User: The target is an ArsR family transcriptional regulator from Caulobacteraceae.

Target sequence: MRPGGTPSMPQTALKTPNFLAAANTESSIDQKRLVARLGARWFLQGLTLVKTFGGGDILDGLILLAVTDANTRHLNGPDGRYQSSSDIPPNDARRPVSVYVVARELGVSYETARRHVQRLIKAGKIERVEDGVVVPDAVFAEYEIQGLTAKNYSNTRRFLDQLRDVGVI

Starting minibinder: DDDEINEILDMIMEILKMIAKSTPEDFEEIEKKLEKLKKKYEKFSPKDPFGLLELLVQKVIALFDIVKEPGKES

Backbone model:
């Protein structure tokens, strides 16, 4: 679980000419088709993972993702309280979100969000608490068993590696 | 409402799969499916006031426009 080593930077900055700048002066049009295909694959795989989060329903998956993001957004900052030496674990720090906020942030009607949240509560994937809804710890544990976090990371890493291989980044 | 949203999302996923693997021989079929998607979304659009599906449909259209005409005339 703990990182095995410190990230290191390549030590070639002083020796490496800026060939990428020169190459990029002619690149944009011929590479655009390839980048669009790679982006389409990345987007498709992302939506496939969302469908899996939703148990085969994409909209349920989008609701779950929106609730998860809202519950954990405060933990993503570099100066977040739970990234200091405090002992408060991230799972105990999930902040509830109202269904109104979920609907607005996702871009669906309140009634659509309400119905899907109710369905997800009944399925045990969302829990109602005093100040809104949360995704419970058991759901995160199930995602780890299914490897969904690893699949999301691999999808994004593959996309970035492919862009690097063709010289776009 | 919910069924229409999911149908549009399923159409988006199908079209993305086709775009990702496309060659020029596929472009006519992809255009036909995009036209159906646009038509389906236009009928739904009064129910999409916050723009979730509009954004996603626009992304699919933009990806195919680039694949079809990346700055070279074909």
């Amino acid at each position: 679980m703990r990182p095995g080593g410190t990230p290191s930077m390549p030590q070639t900055a002083l020796k490496t000419p800026n060939f990428l700048a020169a190459a990029n002066t002619e690149s944009s049009i011929d590479q655009k088709r390839l980048v669009a295909r790679l982006g389409a694959r990345w987007f498709l795989q992302g939506l496939t993972l969302v469908k899996t989060f939703g148990g085969g329903d994409i909209l349920d998956g989008l609701i779950l993702l929106a609730v998860t993001d809202a519950n954990t957004r405060h933990l993503n900052g570099p100066d977040g309280r739970y990234q200091s030496s405090s002992d408060i674990p991230p799972n105990d720090a999930r902040r509830p979100v109202s269904v109104y906020v979920v609907a607005r942030e996702l871009g669906v009607s309140y009634e659509t969000a309400r119905r899907h949240v109710q369905r997800l509560i009944k399925a045990g994937k969302i829990e109602r608490v005093e100040d809104g809804v949360v995704v419970p710890d058991a759901v995160f544990a199930e995602y780890e068993i299914q490897g969904l976090t690893a699949k999301n990371y691999s999808n994004t890493r593959r996309f970035l590696d492919q862009l690097r291989d063709v010289g776009v980044i | 409402d919910d069924d229409e949203i999911n149908e549009i999302l399923d159409m988006i996923m199908e079209i993305l799969k086709m775009i990702a693997k496309s060659t020029p021989e596929d472009f006519e079929e992809i255009e036909k499916k995009l036209e159906k998607l646009k038509k389906k979304y236009e009928k739904f659009s009064p129910k999409d006031p916050f723009g979730l599906l509009e954004l996603l449909v626009q992304k699919v259209i933009a990806l195919f426009d680039i694949v079809k005409e990346p700055g070279k005339e074909s």

Reply: All structures and binding effects discussed here are computed, not measured.

User: What does D2H/L9A/A20S/G51K do to the binder?

Reply: In the first helix, D2 pairs with target R115 and H116, L9 touches target I58, and A20 meets target A40 and R41. Loop residue G51 only grazes target G107.

Predicted binding is much stronger, so this variant becomes the current lead. H2 trades the salt bridge for hydrogen bonds to target D57 and R119, while A9 and S20 keep their partners. Binder K51 forms a backbone-to-backbone hydrogen bond with target G107, and nearby binder D48 and F50 gain target T112 and L59. Replacing a flexible glycine may settle this loop, though no single change can take the credit.

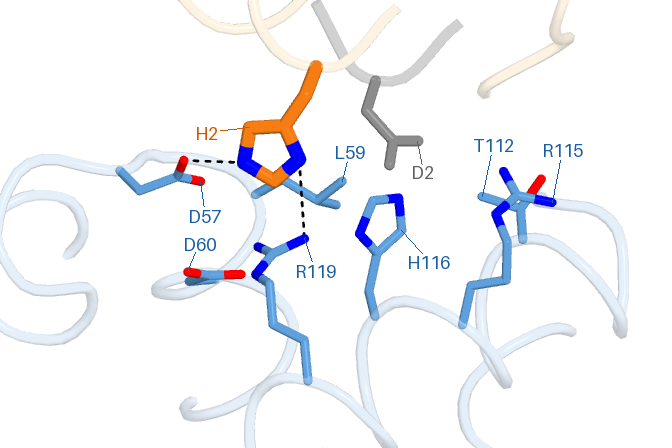
D2H near target D57, R115, H116 and R119, with the old side chain gray, the new one orange and target residues blue. Dashes in these pictures mark polar contacts in a single prediction; the text goes by what most predictions agree on, which may be fewer bonds.

User: What about H2D/F44Y/L52V on top of that?

Reply: H2 lies against target D57, L59 and H116 and bonds to R119. F44, in the second helix, has no lasting target contact. L52, in the third, touches target L62 and L106.

This variant is predicted to bind more tightly and becomes the current lead. D2 forms salt bridges with target R115 and R119, which may outweigh its closeness to the negative D57. V52 lets go of L62 but keeps L106, including a backbone hydrogen bond, and binder K51 now bonds to that backbone too. Y44 stays off the target. With aspartate restored, the earlier gain evidently does not require histidine.

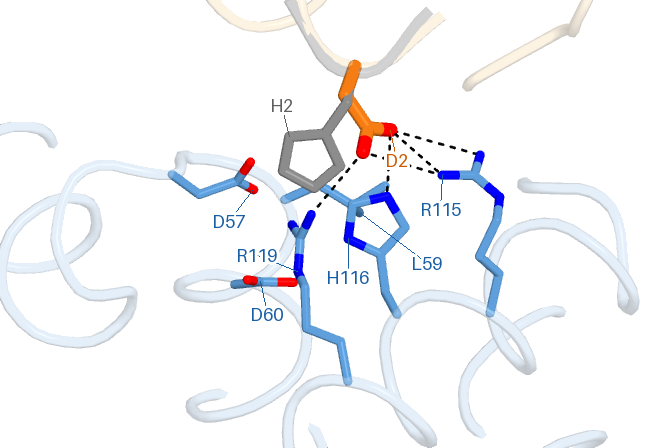
H2D beside target D57, R115, H116 and R119.

User: How does F50A/I66L/V67A compare?

Reply: The binder's loop residue F50 rests against target L59, L62 and V108. In the third helix, I66 and V67 both touch target A36.

Predicted binding is weaker. A50 hardly reaches the target, and A67 loses A36 while keeping its backbone hydrogen bond to target R33. L66 adds target K32. The likely cost is the hydrophobic surface that the two alanines leave uncovered.

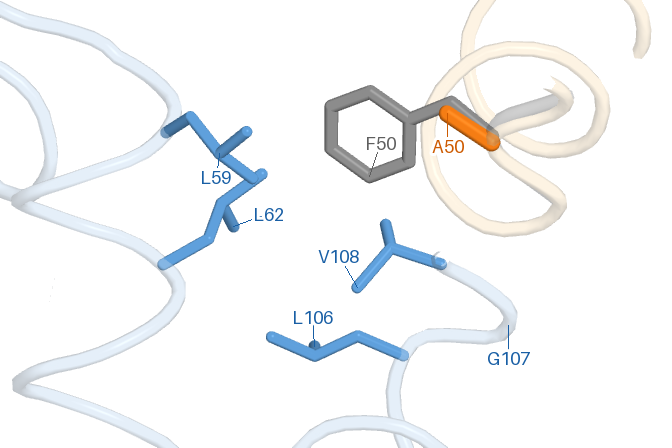
F50A with target L59, L62, L106 and V108.

User: And K47R/F50A/V67A?

Reply: Binder K47, in the second helix, has no steady partner, while F50 and V67 make the hydrophobic contacts just described.

The variant is predicted to bind more weakly than the current lead. R47 finds no partner either, and the alanines give up the same contacts. Binder K51 also loses its bond to target L106. A repeat loss without I66L points toward the alanines, without separating them.

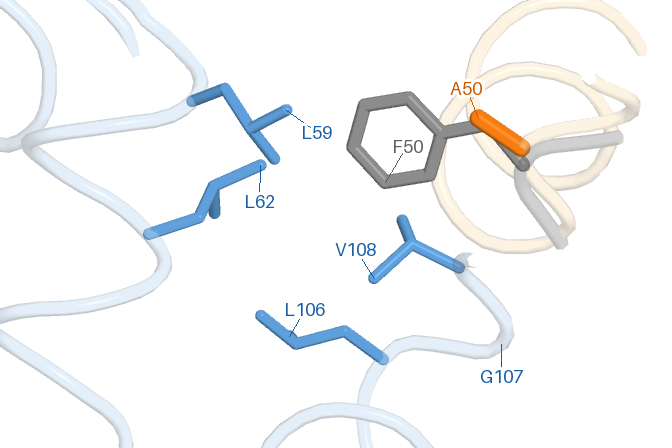
F50A near target L59, L62, G107 and V108.

User: What happens with L16F/K17L/K72Y?

Reply: In the binder's first helix, L16 sits against target A40, F43 and L44, and K17 also touches L44. K72, in the tail, has no regular contact.

Here predicted binding is much weaker. F16 additionally reaches target L47, L17 keeps L44, and Y72 meets target D30. However, binder F50 leaves target L59 and L62, and binder D2 loses its bond to target H116. The bulkier ring may shift the binder enough to spoil contacts elsewhere.

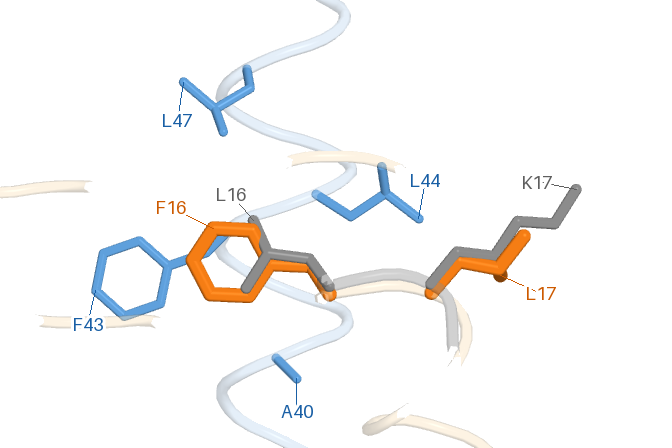
L16F/K17L against target A40, F43, L44 and L47.

User: What does A9L/D10I/D48N do?

Reply: Binder A9 touches target I58, and its helix neighbor D10 forms a salt bridge with target K51. In the loop, D48 hydrogen-bonds to target T112.

It is predicted to bind far more weakly. L9 reaches no new partner, I10 cannot form the salt bridge, and N48 drops away from T112. Binder D2 also loses target R119. The two aspartates probably supply polar contacts that extra hydrophobic bulk cannot replace.

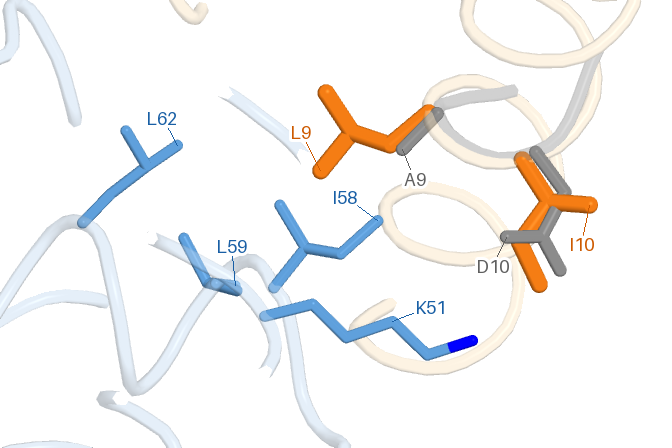
A9L/D10I near target K51, I58 and L59.

User: How about I5T/I66L/V67A?

Reply: I5, early in the binder's first helix, only brushes target I58 and L59. I66 and V67 lie against target A36.

Predicted binding comes out weaker. T5 skims I58, L66 adds target K32, and binder E69 gains a salt bridge with K32. But A67 loses A36, and binder P70 leaves target I29 and R33. The exposed salt bridge may be poor compensation for that lost packing.

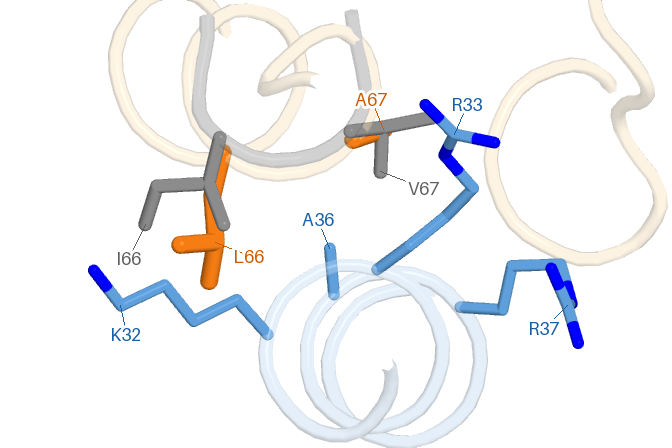
I66L/V67A beside target K32, R33, A36 and R37.

User: What about D26T/F50S/P70G?

Reply: Binder D26, in the second helix, stays clear of the target. F50 covers target L59, L62 and V108, and P70, just past the third helix, leans on target I29 and R33.

The prediction is weaker binding. T26 remains free, the small, polar S50 makes only glancing contact, and G70 has just a backbone hydrogen bond to R33. Removing both rings probably costs packing at two separate places.

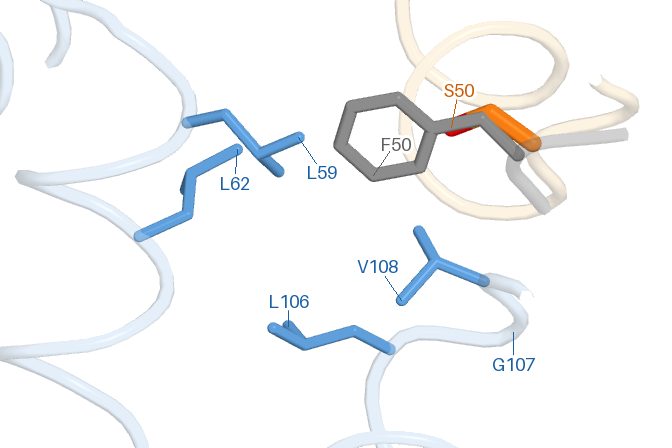
F50S with target L59, L62, L106 and V108.

User: And N6H/M13I/L63M?

Reply: In the binder's first helix, N6 hydrogen-bonds to target D57 and the backbone of I58, while M13 spans target L44, L47 and T48. L63, in the third helix, touches target A36 and A40.

Predicted binding is far weaker. H6 keeps D57 but loses the backbone bond, I13 retains only L44, and M63 swaps A36 for target F43. Asparagine's amide geometry and methionine's long, flexible reach may both be hard to replace.

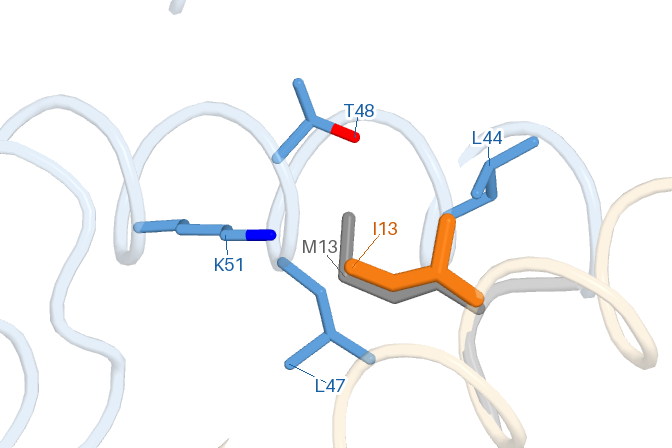
M13I near target L44, L47, T48 and K51.

User: How does D2Q/P49I/K72I fare?

Reply: Binder D2 pairs with target R115 and R119 and bonds to H116. Loop residue P49 grazes target G107, V108 and S109, and K72 is free.

This variant is predicted to bind much more weakly, and its position on the target is too uncertain to read contacts. Losing the charge is unlikely to explain everything, since an earlier lead has histidine there. Losing proline's rigidity might also unsettle the loop.

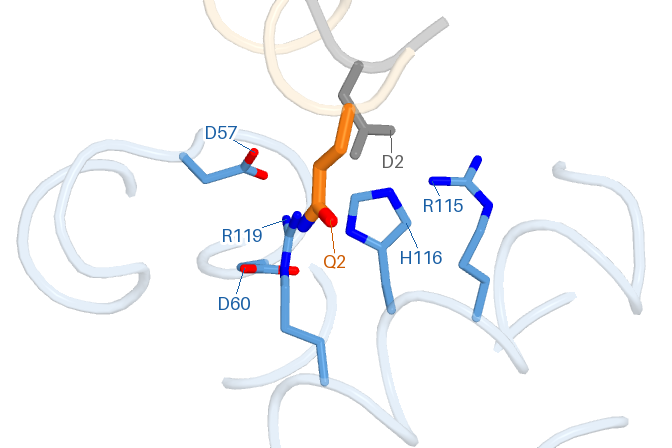
D2Q near target D57, R115, H116 and R119, with the variant laid onto the earlier design's pose.

User: What does A9M/F50I/K51R give?

Reply: Binder A9 touches target I58, F50 covers target L59, L62 and V108, and binder K51 bonds to the backbone of target L106 and G107.

Against the current lead, predicted binding is weaker. M9 adds target L47, but I50 keeps only V108, and R51 loses the L106 bond. Hydrophobicity alone seems insufficient at position 50, where isoleucine lacks the ring's reach.

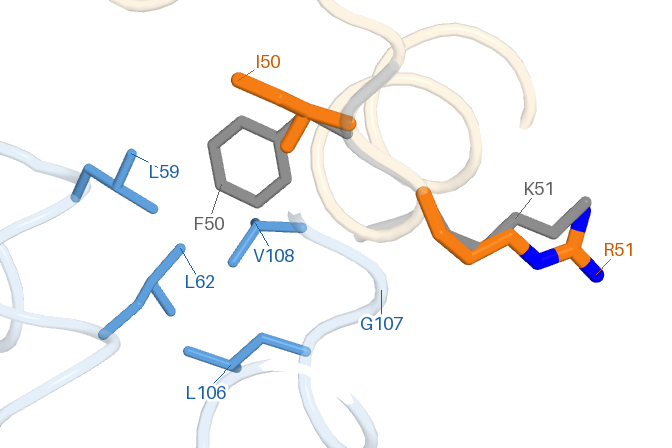
F50I/K51R beside target L59, L62, L106, G107 and V108.

User: What about K17M/F50Y/L63M?

Reply: Binder K17 touches target L44, F50 occupies the patch at target L59, L62 and V108, and L63 meets target A36 and A40.

The variant is predicted to bind more weakly. M17 keeps L44, while M63 leaves A36 and adds target G39 and F43. Y50 holds L59 and V108 but exchanges L62 for target T112. Its hydroxyl may draw the ring toward more polar surroundings, though the other changes could contribute.

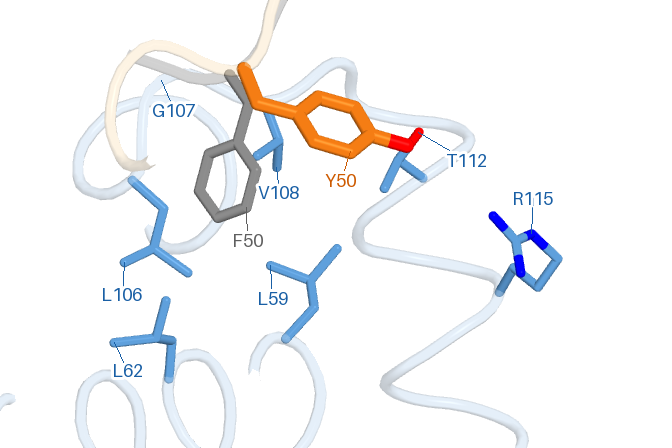
F50Y with target L59, L62, V108 and T112.

User: And N6L/K59R/I66L/P70L?

Reply: Binder N6 bonds to target D57 and I58. Along the third helix and just beyond, binder K59 touches target F43, I66 touches A36, and P70 touches I29 and R33.

Predicted binding is much weaker, with no reliable placement of the binder. Leucine cannot make the side-chain hydrogen bonds of N6, which is one plausible cause, but there are no contacts to confirm it.

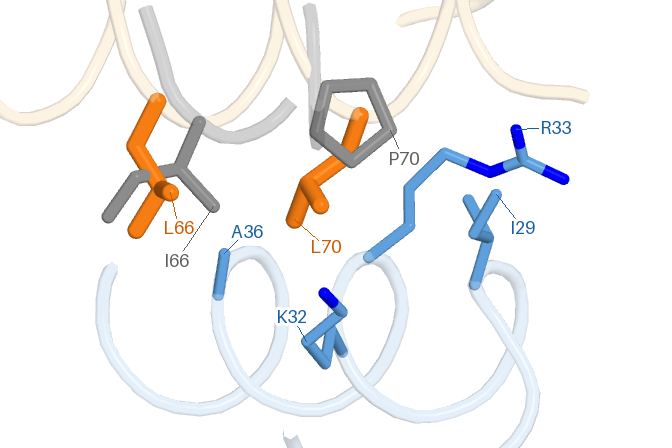
P70L/I66L near target I29, K32, R33 and A36.

User: What happens with I19W/V52N/L63Y/P70Q?

Reply: Binder I19, in the first helix, and L63 both meet target A40. V52 lies against target L106, and P70 against target I29 and R33.

It is predicted to bind far more weakly, and no dependable arrangement emerges. Two large aromatics may crowd the surface around A40, while the new amides would suit hydrophobic partners poorly. Both explanations remain guesses.

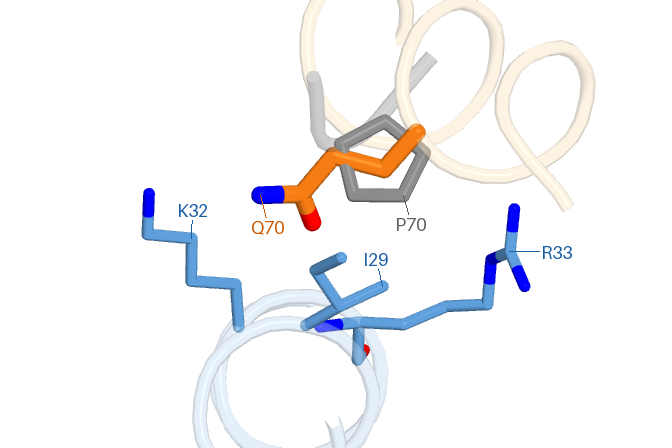
P70Q near target I29, K32 and R33, with the variant laid onto the earlier design's pose.

User: How about D2W/A9W/K51Y/K72I?

Reply: Binder D2 pairs with target R115 and R119, A9 touches target I58, binder K51 lies along target L106 and G107, and K72 has no partner.

Predicted binding is again much weaker, and the docking is too uncertain to interpret. Tryptophan cannot form the salt bridges, and three added aromatics may simply not fit.

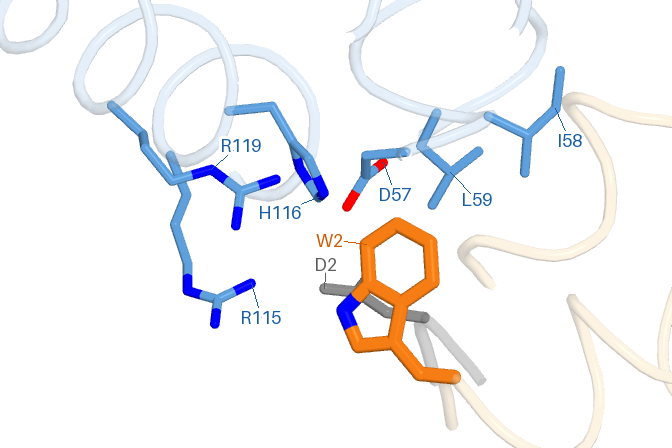
D2W beside target D57, R115, H116 and R119.

User: Which design comes out best overall?

Reply: The second variant, which carries L9A/A20S/F44Y/G51K/L52V relative to the start. It is predicted to bind much more tightly than the starting design, with a confidently modelled interface.

Final sequence: DDDEINEIADMIMEILKMISKSTPEDFEEIEKKLEKLKKKYEKYSPKDPFKVLELLVQKVIALFDIVKEPGKES

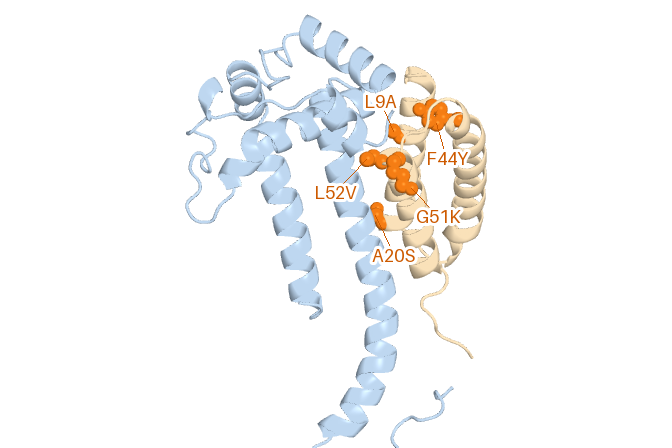
The final complex, with the target pale blue, the binder pale orange and side chains that differ from the start as orange spheres.

User: What does this target want from a binder?

Reply: The predictions favor a hydrophobic center of moderately sized side chains: binder M13 and L16 against the target helix from A40 to T48, with I19, L56 and L63 alongside. V67 and P70 extend that cover toward target A36, R33 and I29, and a small alanine suffices against target I58.

In the loop, they favor phenylalanine at binder position 50 over target L59, L62 and V108, followed by K51 and V52 bonding to the target backbone at L106 and G107. Around the edges, they favor matched polar groups: binder D2 with target R115 and R119, N6 with D57 and I58, D10 with target K51, and D48 with T112.

They disfavor replacing F50, trimming V67 or P70, stripping those polar contacts, and adding large aromatics at binder positions 9, 16, 19 or 63. Because every variant combines changes, these preferences are inferred from patterns, and no residue is tested alone.